# Mutating a nanobody against a putative pre-16S rRNA nuclease

The target, a putative pre-16S rRNA nuclease from Pseudomonadota: MSTLAMPDVPSHLHTFLAFDYGLKRTGVAVGSRLLRSAQPQGTIQAVGEARFAPIEARIREWQPDALVVGVPFHPDGASHENTERARKFARQLRGRYRLPVFEVDERYSTTEALQAGAKDADAAAACIILEQFLRNLP

The starting binder, a nanobody (VHH): QVQLQESGGGLVQPGGSLRLSCAASGSSVSDYNMGWYRQAPGKQRELVAAINIFGKTNYADSVKGRFTISRDNAKNTVYLQMNSLKPEDTAVYYCTAFDSITLRQYWGQGTQVTVSS

Folding the sequences together gives this model.
Amino acid sequence: MSTLAMPDVPSHLHTFLAFDYGLKRTGVAVGSRLLRSAQPQGTIQAVGEARFAPIEARIREWQPDALVVGVPFHPDGASHENTERARKFARQLRGRYRLPVFEVDERYSTTEALQAGAKDADAAAACIILEQFLRNLP
Amino acid sequence: QVQLQESGGGLVQPGGSLRLSCAASGSSVSDYNMGWYRQAPGKQRELVAAINIFGKTNYADSVKGRFTISRDNAKNTVYLQMNSLKPEDTAVYYCTAFDSITLRQYWGQGTQVTVSS
Repeated sequence: MSTLAMPDVPSHLHTFLAFDYGLKRTGVAVGSRLLRSAQPQGTIQAVGEARFAPIEARIREWQPDALVVGVPFHPDGASHENTERARKFARQLRGRYRLPVFEVDERYSTTEALQAGAKDADAAAACIILEQFLRNLP
Repeated sequence: QVQLQESGGGLVQPGGSLRLSCAASGSSVSDYNMGWYRQAPGKQRELVAAINIFGKTNYADSVKGRFTISRDNAKNTVYLQMNSLKPEDTAVYYCTAFDSITLRQYWGQGTQVTVSS
């Protein structure tokens, strides 16, 4: 079973920008540790390197203390084909922006967002990822 | 590995002011989420103020309007300006740095602030 360990997240990290990584679409959410809630921030529709300019724009807008990336797995915890893509994406964010990047084990996030009736499923999934992360903080 | 050294603590009367300094070596303060925490005897260490790599600041509710965190990249130093000090501010103040790459938190040794008549 592959389980992401939660590192200690210092209490002075308050504002987070989260990403639901996909090959062609990346959902975006922003959230607050104080409120333990997230707001959808749309979907970046770009592949490969083209996604990073819109990501940088969101980082400049929100000036977050850290970034959060959802990492998908099969229901049994085995690696998904997107597992390694999401981890690579997290490494790229870390290298490009010199911000802390936390990974969240998020199974069923897109299905849960659709079942909740969200109109922008990718952004809603990013919210779910971020809210899961925030709720697990002490 | 960054090393942090606090200074500027001392004894001050209620209503007074102090400026704490956190000098860093081994790395630039501009690369870290920096913060000040404090710990009073018998209490848990608590956040006082933080400044991220963009210069965005956060403060504990108990110090808002009285304390100001700032960063001087040229001196590789983070400051905590403490005004209108109260006896409740008495604590050991610790500087901290959070490394975005290793996800490790580094601490100074602390400096004592005592607010009393």

The site comprised the target's loops at residues 7–14, 63–65 and 98–100, with adjoining helices and strands. All three of the nanobody's complementarity-determining regions (CDRs) and part of its framework touched it. Residues are numbered sequentially along each chain, without an antibody numbering scheme.

All structures and outcomes here were computed, not measured, and real binding may differ. Each variant was compared with the parent sequence, meaning the best design up to that point. Mutations always refer to the binder.

## The patch around target L99 and P100

The first variant combined I53Y in CDR2 with S100F in CDR3. Binder I53 had rested on target L99, while binder S100 lay against target L99 and P100 and hydrogen-bonded to the backbone of target R98. In silico, the pair lowered affinity sharply. No reliable pose emerged. Two added rings near the same leucine may have crowded each other, but neither mutation could be blamed individually.

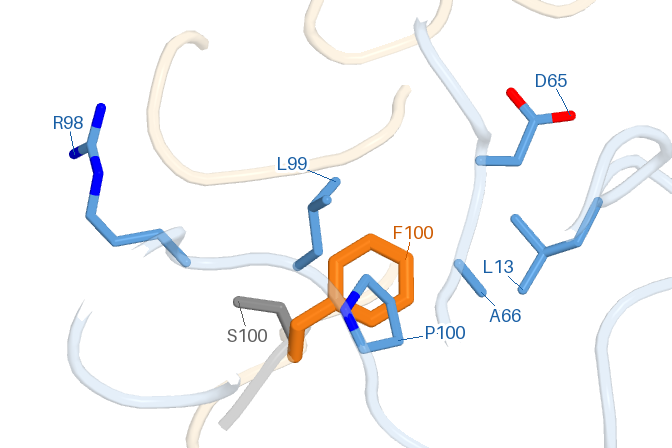
S100F overlaid on the parent pose near target R98, L99 and P100, with the old side chain gray, the new one orange and target residues blue. Throughout, dashed lines are the polar contacts of just the one model drawn; the text counts only contacts that most of the models share.

F98R replaced a CDR3 ring that lay among target P10, L13, P100 and F102. The prediction classed this mutant as strongly affinity-reducing, and its placement was uncertain. Arginine probably suited the position poorly because it brought a charge into nonpolar surroundings.

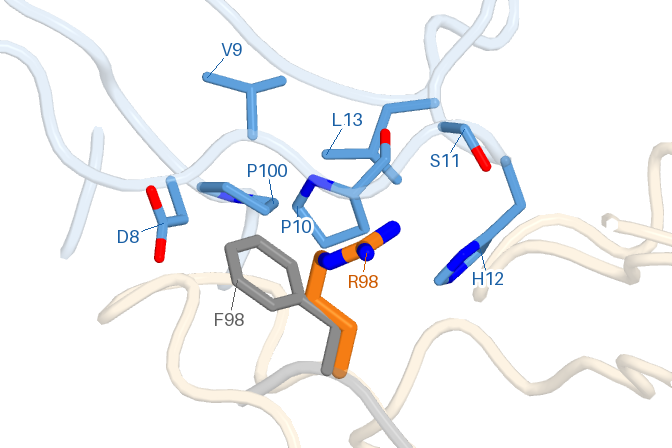
F98R overlaid on the parent pose near target P10, H12, L13 and P100.

N33H in CDR1 was paired with L103F in CDR3. Binder N33 had touched target L13 and hydrogen-bonded to the backbone of target D65; binder L103 had leaned on target P100 and F102. Predicted binding after these mutations was much weaker, with no dependable pose. Both side chains grew, and either might have disturbed a close fit.

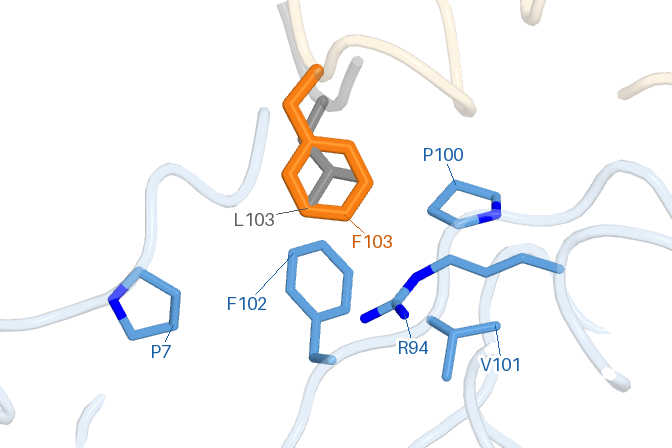
L103F beside target P7, P100 and F102.

## The polar contacts and the flanks of CDR3

The next variant carried D31E in CDR1 and A50N in CDR2. Binder D31 had formed a salt bridge with target R98, and binder A50 had sat against target H12. Introducing the pair greatly lowered predicted affinity.

Binder E31 kept the salt bridge, while binder N50 stayed against target H12 and hydrogen-bonded to its backbone and to target H14. Other contacts appeared too, but framework Y37 lost its bonds to the backbone of target S11 and H12, and binder N33 left target L13. The new contacts may have come at the expense of better ones, although the two mutations were not separated.

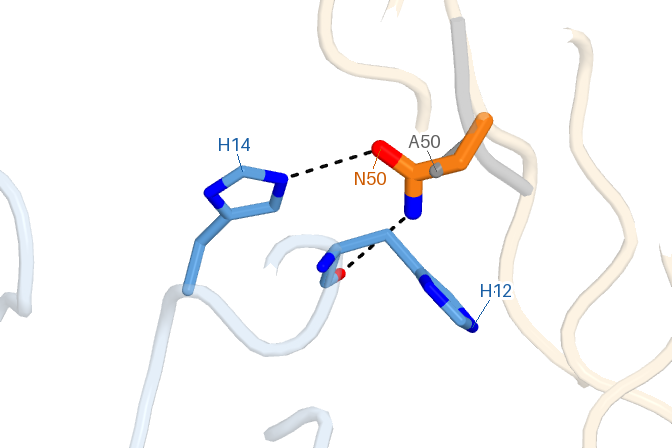
A50N beside target H12 and H14.

S100D placed an acid where the binder's serine had touched target L99 and P100 and bonded to the backbone of target R98. Modeling suggested that the binder lost much of its affinity, and no convincing complex formed. Despite the nearby arginine, a carboxylate was probably costly to bury against leucine and proline.

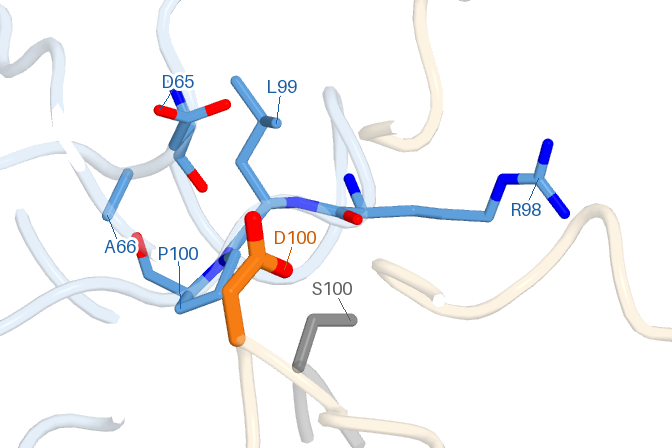
S100D overlaid on the parent pose near target D65, R98, L99 and P100.

Q105H changed a CDR3 glutamine that lay against target P10. In silico, the mutation reduced affinity. The nanobody adopted a different pose, in which its H105 hydrogen-bonded to target S32 and touched target L34. These contacts thus belonged to another arrangement, and they did not explain why the original one was abandoned.

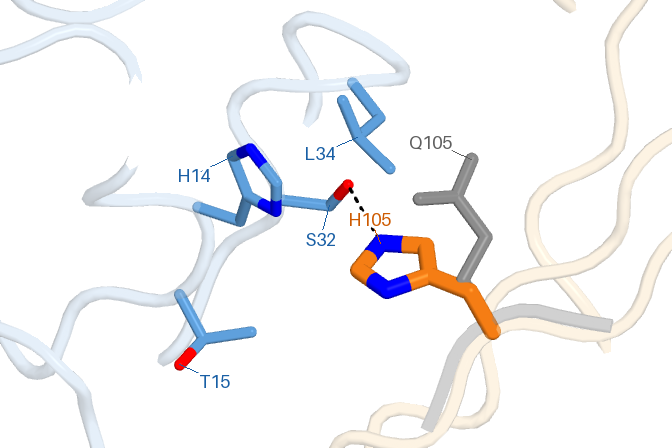
Q105H near target S32 and L34, with the old binder overlaid on the variant's pose.

N52R in CDR2 was combined with S100F. Binder N52 had hydrogen-bonded to target D65 and the backbone of target Q63, while binder S100 adjoined target R98, L99 and P100. The mutant was classed as strongly affinity-reducing in the model, which could not place it reliably. Arginine might have been too long to reproduce the asparagine's bonds, but the phenylalanine's share of the loss was unknown.

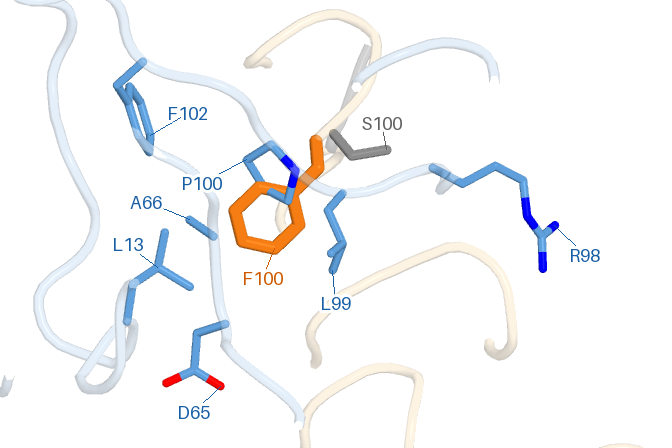
S100F overlaid on the parent pose near target R98, L99, P100 and F102.

## CDR3 and its neighboring loops

I101M altered a CDR3 isoleucine that only grazed target R94. Predicted binding after this mutation was stronger. The methionine settled against R94, probably because its longer, flexible, unbranched side chain could reach the arginine, whose aliphatic stem offers a nonpolar surface. This variant became the parent sequence.

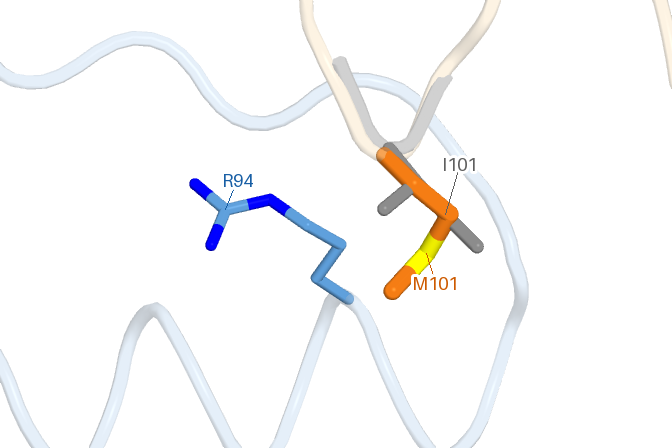
I101M beside target R94.

N58Q in CDR2 was then tested with S100L. Binder N58 had rested on target H14, and binder S100 still bonded to the backbone of target R98. Introducing both mutations cut predicted affinity severely and left the pose unresolved. Leucine has no side-chain hydrogen-bonding group, and glutamine lengthened an existing contact residue; either could have mattered.

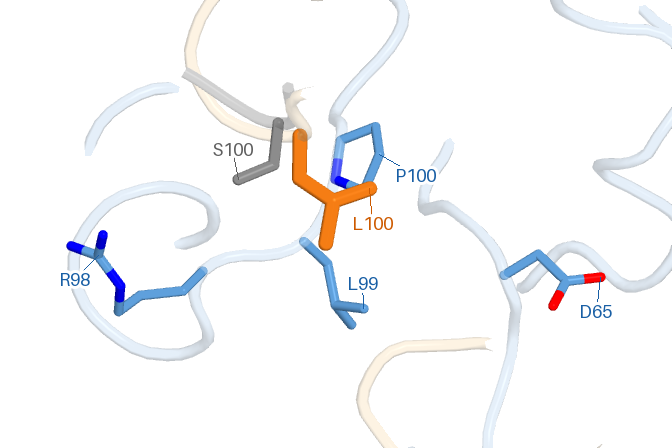
S100L overlaid on the parent pose near target R98, L99 and P100.

N33G and N52L together replaced the binder asparagines that bonded to the target's Q63–D65 loop, with N33 also touching target L13. Modeling suggested a large loss of affinity and gave no trustworthy pose. Neither glycine nor leucine can make side-chain hydrogen bonds, so the loop's polar groups plausibly lost their partners.

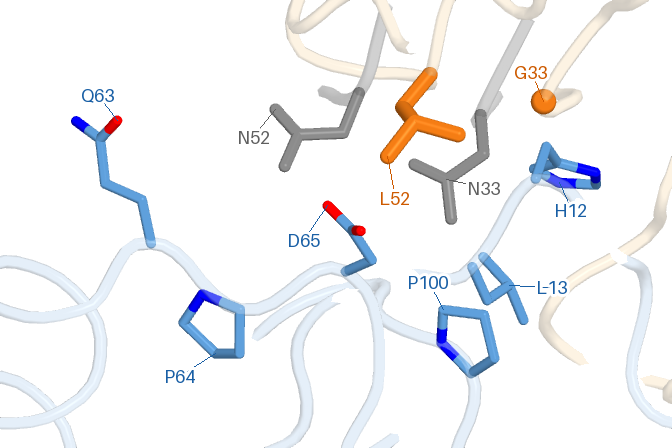
N33G and N52L near target L13, Q63, P64 and D65.

F98I and L103Q changed two CDR3 residues that shared target P100 and F102, with binder F98 also reaching target P10 and L13. In silico, affinity fell steeply.

Binder I98 touched target P10, H12 and L13, while binder Q103 hydrogen-bonded to target R94 and the backbone of target V101. Neither still covered target P100 or F102, and binder K56 exchanged a bond to the backbone of target W62 for one to target T15. The polar gains apparently did not repay the lost hydrophobic packing.

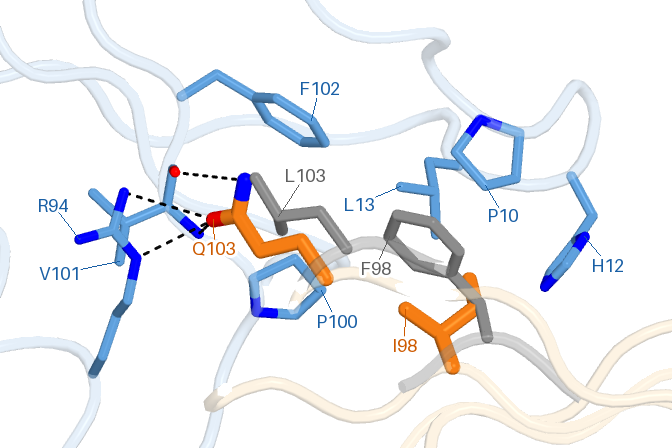
F98I and L103Q among target P10, L13, R94, P100, V101 and F102.

M34L in CDR1 was paired with S100L. Binder M34 had only brushed target H12, whereas binder S100 lay along target R98, L99 and P100. The computed classification was strongly affinity-reducing, with no settled pose. Residue 34 usually points into a nanobody's core, so the cause could have been internal packing as well as the leucine at the interface.

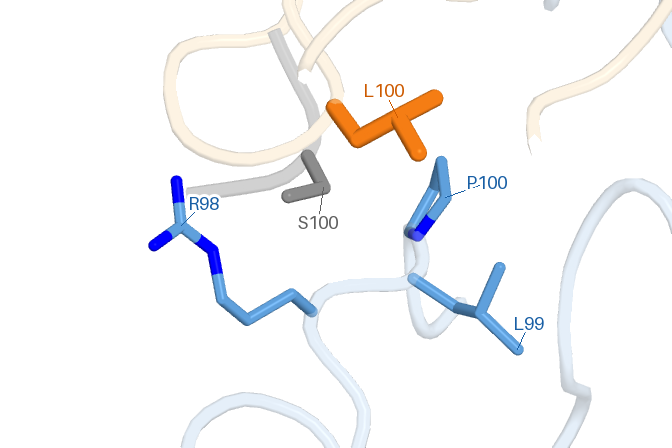
S100L beside target R98, L99 and P100.

S100Y was combined with R104K, also in CDR3. Binder S100 had touched target L99 and P100 and bonded to the backbone of target R98; binder R104 had no persistent target contact. Predicted binding after these mutations was stronger, and both joined I101M in the parent sequence.

Binder Y100 spread across target R94, R98, L99 and P100 and hydrogen-bonded to R98, while binder K104 made no lasting contact. The contacts pointed toward tyrosine, which combines a broad ring with a polar hydroxyl, but neither mutation was tested alone. The position evidently had room for a ring, so bulk alone was unlikely to explain the earlier S100F and S100L variants.

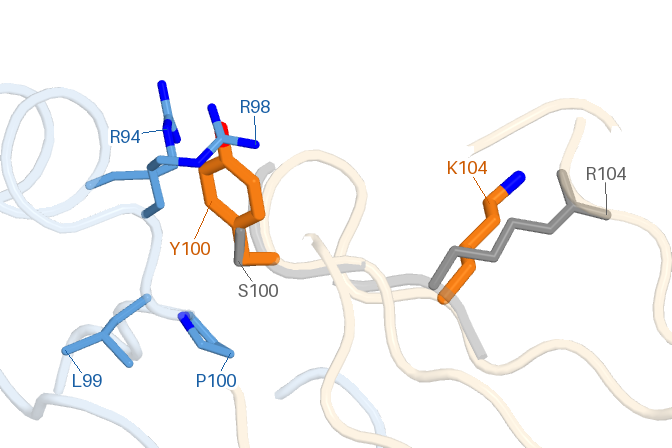
S100Y and R104K, shown with target R94, R98, L99 and P100.

## The aromatic contacts and their surroundings

I53T in CDR2 was accompanied by T96R at the base of CDR3. Binder I53 had lain on target L99, and binder T96 had scarcely reached target H12. Introducing the pair lowered predicted affinity drastically, and no clear pose was found. Threonine offered less nonpolar surface, while arginine added bulk and charge near the interface; their effects could not be separated.

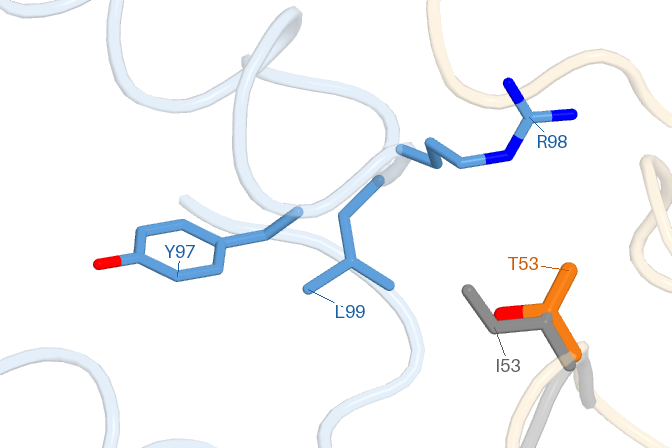
I53T overlaid on the parent pose near target Y97, R98 and L99.

F54E replaced the CDR2 ring that nestled among target I59, Q63, P64 and L99. Modeling suggested that the binder lost a great deal of affinity, and its position became uncertain. Glutamate probably failed to cover this largely nonpolar surface and was also costly to remove from water.

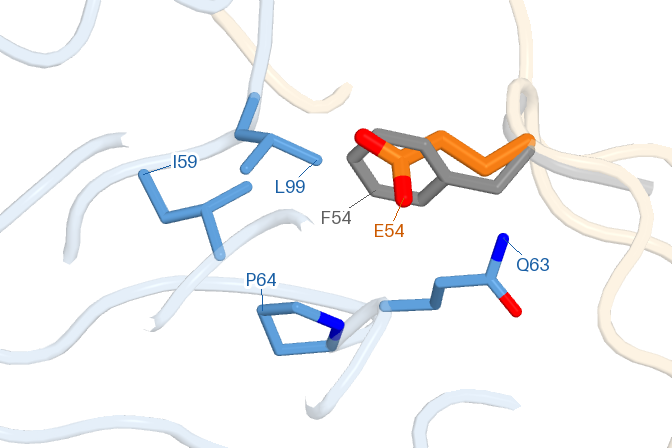
F54E overlaid on the parent pose near target I59, Q63, P64 and L99.

Y100H exchanged the binder tyrosine spanning target R94, R98, L99 and P100 for a smaller ring. In silico, the mutation lowered affinity. Histidine still lay against target R98, L99 and P100, but lacked the R94 contact and the hydrogen bond to R98. This single change suggested that the tyrosine's reach and hydrogen bonding were useful.

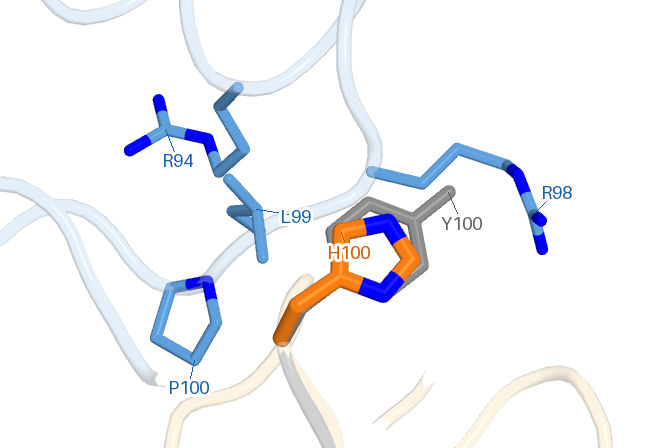
Y100H beside target R94, R98, L99 and P100.

Q105F put an aromatic ring in place of the binder glutamine touching target P10. The model classed this mutant as strongly affinity-reducing and produced no credible pose. Rings often pack well on proline, so the contacts offered no clear explanation. Taken with Q105H, the result hinted that this position needed a slimmer, more flexible side chain.

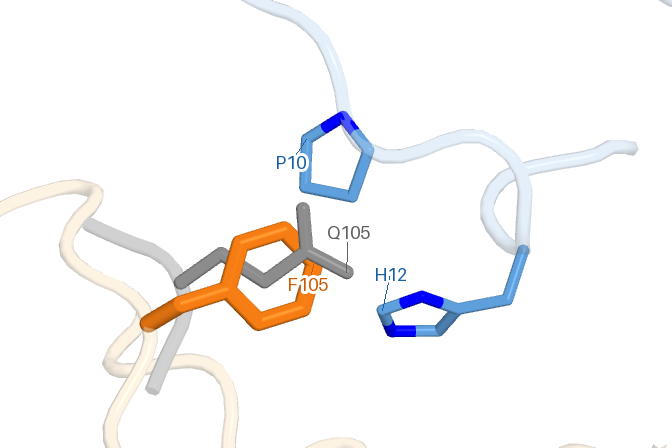
Q105F beside target P10 and H12.

F54H and F98M altered two binder phenylalanines, the former lying on target I59, Q63, P64 and L99 and the latter on target P10, L13, P100 and F102. Predicted binding after these mutations was far weaker.

Binder H54 hydrogen-bonded to the backbone of target Y97 and R98 but retained only L99 as a packing partner. Binder M98 touched just target P10 and H12. Binder K56 gained a salt bridge with target D65, while binder N33 lost its hold on target L13 and D65. Again, new polar contacts seemed a poor exchange for broad hydrophobic ones.

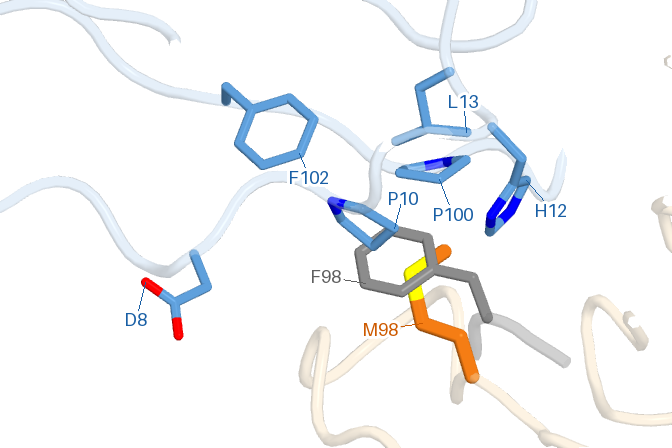
F98M among target P10, H12, L13, P100 and F102.

## The interface as a whole

The best design carried S100Y, I101M and R104K. It was predicted to bind much better than the starting nanobody, and its interface was modeled with confidence.

Its sequence was: QVQLQESGGGLVQPGGSLRLSCAASGSSVSDYNMGWYRQAPGKQRELVAAINIFGKTNYADSVKGRFTISRDNAKNTVYLQMNSLKPEDTAVYYCTAFDYMTLKQYWGQGTQVTVSS

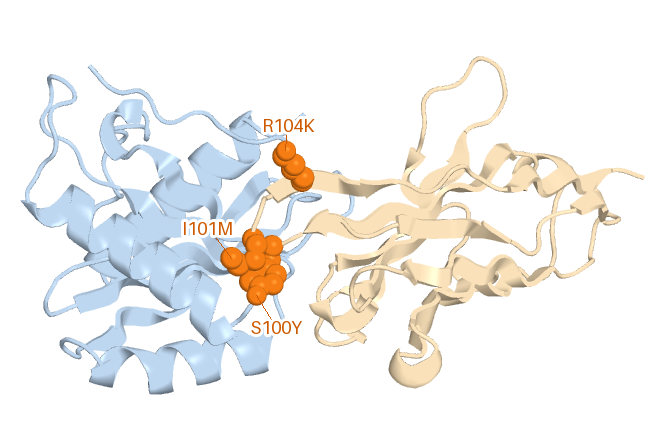
The whole final complex, with the target pale blue, the binder pale orange and side chains that differ from the start as orange spheres.

The predictions favored hydrophobic cover on two target patches: binder F54 on target I59, P64 and L99, with binder I53 alongside, and binder F98 and L103 on the surface formed by target P10, L13, P100 and F102. Near target R94 and R98, they favored side chains with reach, namely methionine at binder position 101 and tyrosine, in preference to histidine, at 100. Binder K104 had no demonstrated role.

Around these patches, the favored design kept binder N33 and N52 bonded to the target's Q63–D65 loop, binder D31 paired with target R98, and binder Y37 and the small A50 against target H12. The evidence for these residues was less direct, since they were changed only in pairs or, for Y37, not at all.

The predictions argued against an acid at binder position 54 or 100, arginine at 98, and a ring in place of binder Q105. More broadly, they favored extending contact at the edge of the site while preserving its hydrophobic packing, over trading that packing for new hydrogen bonds.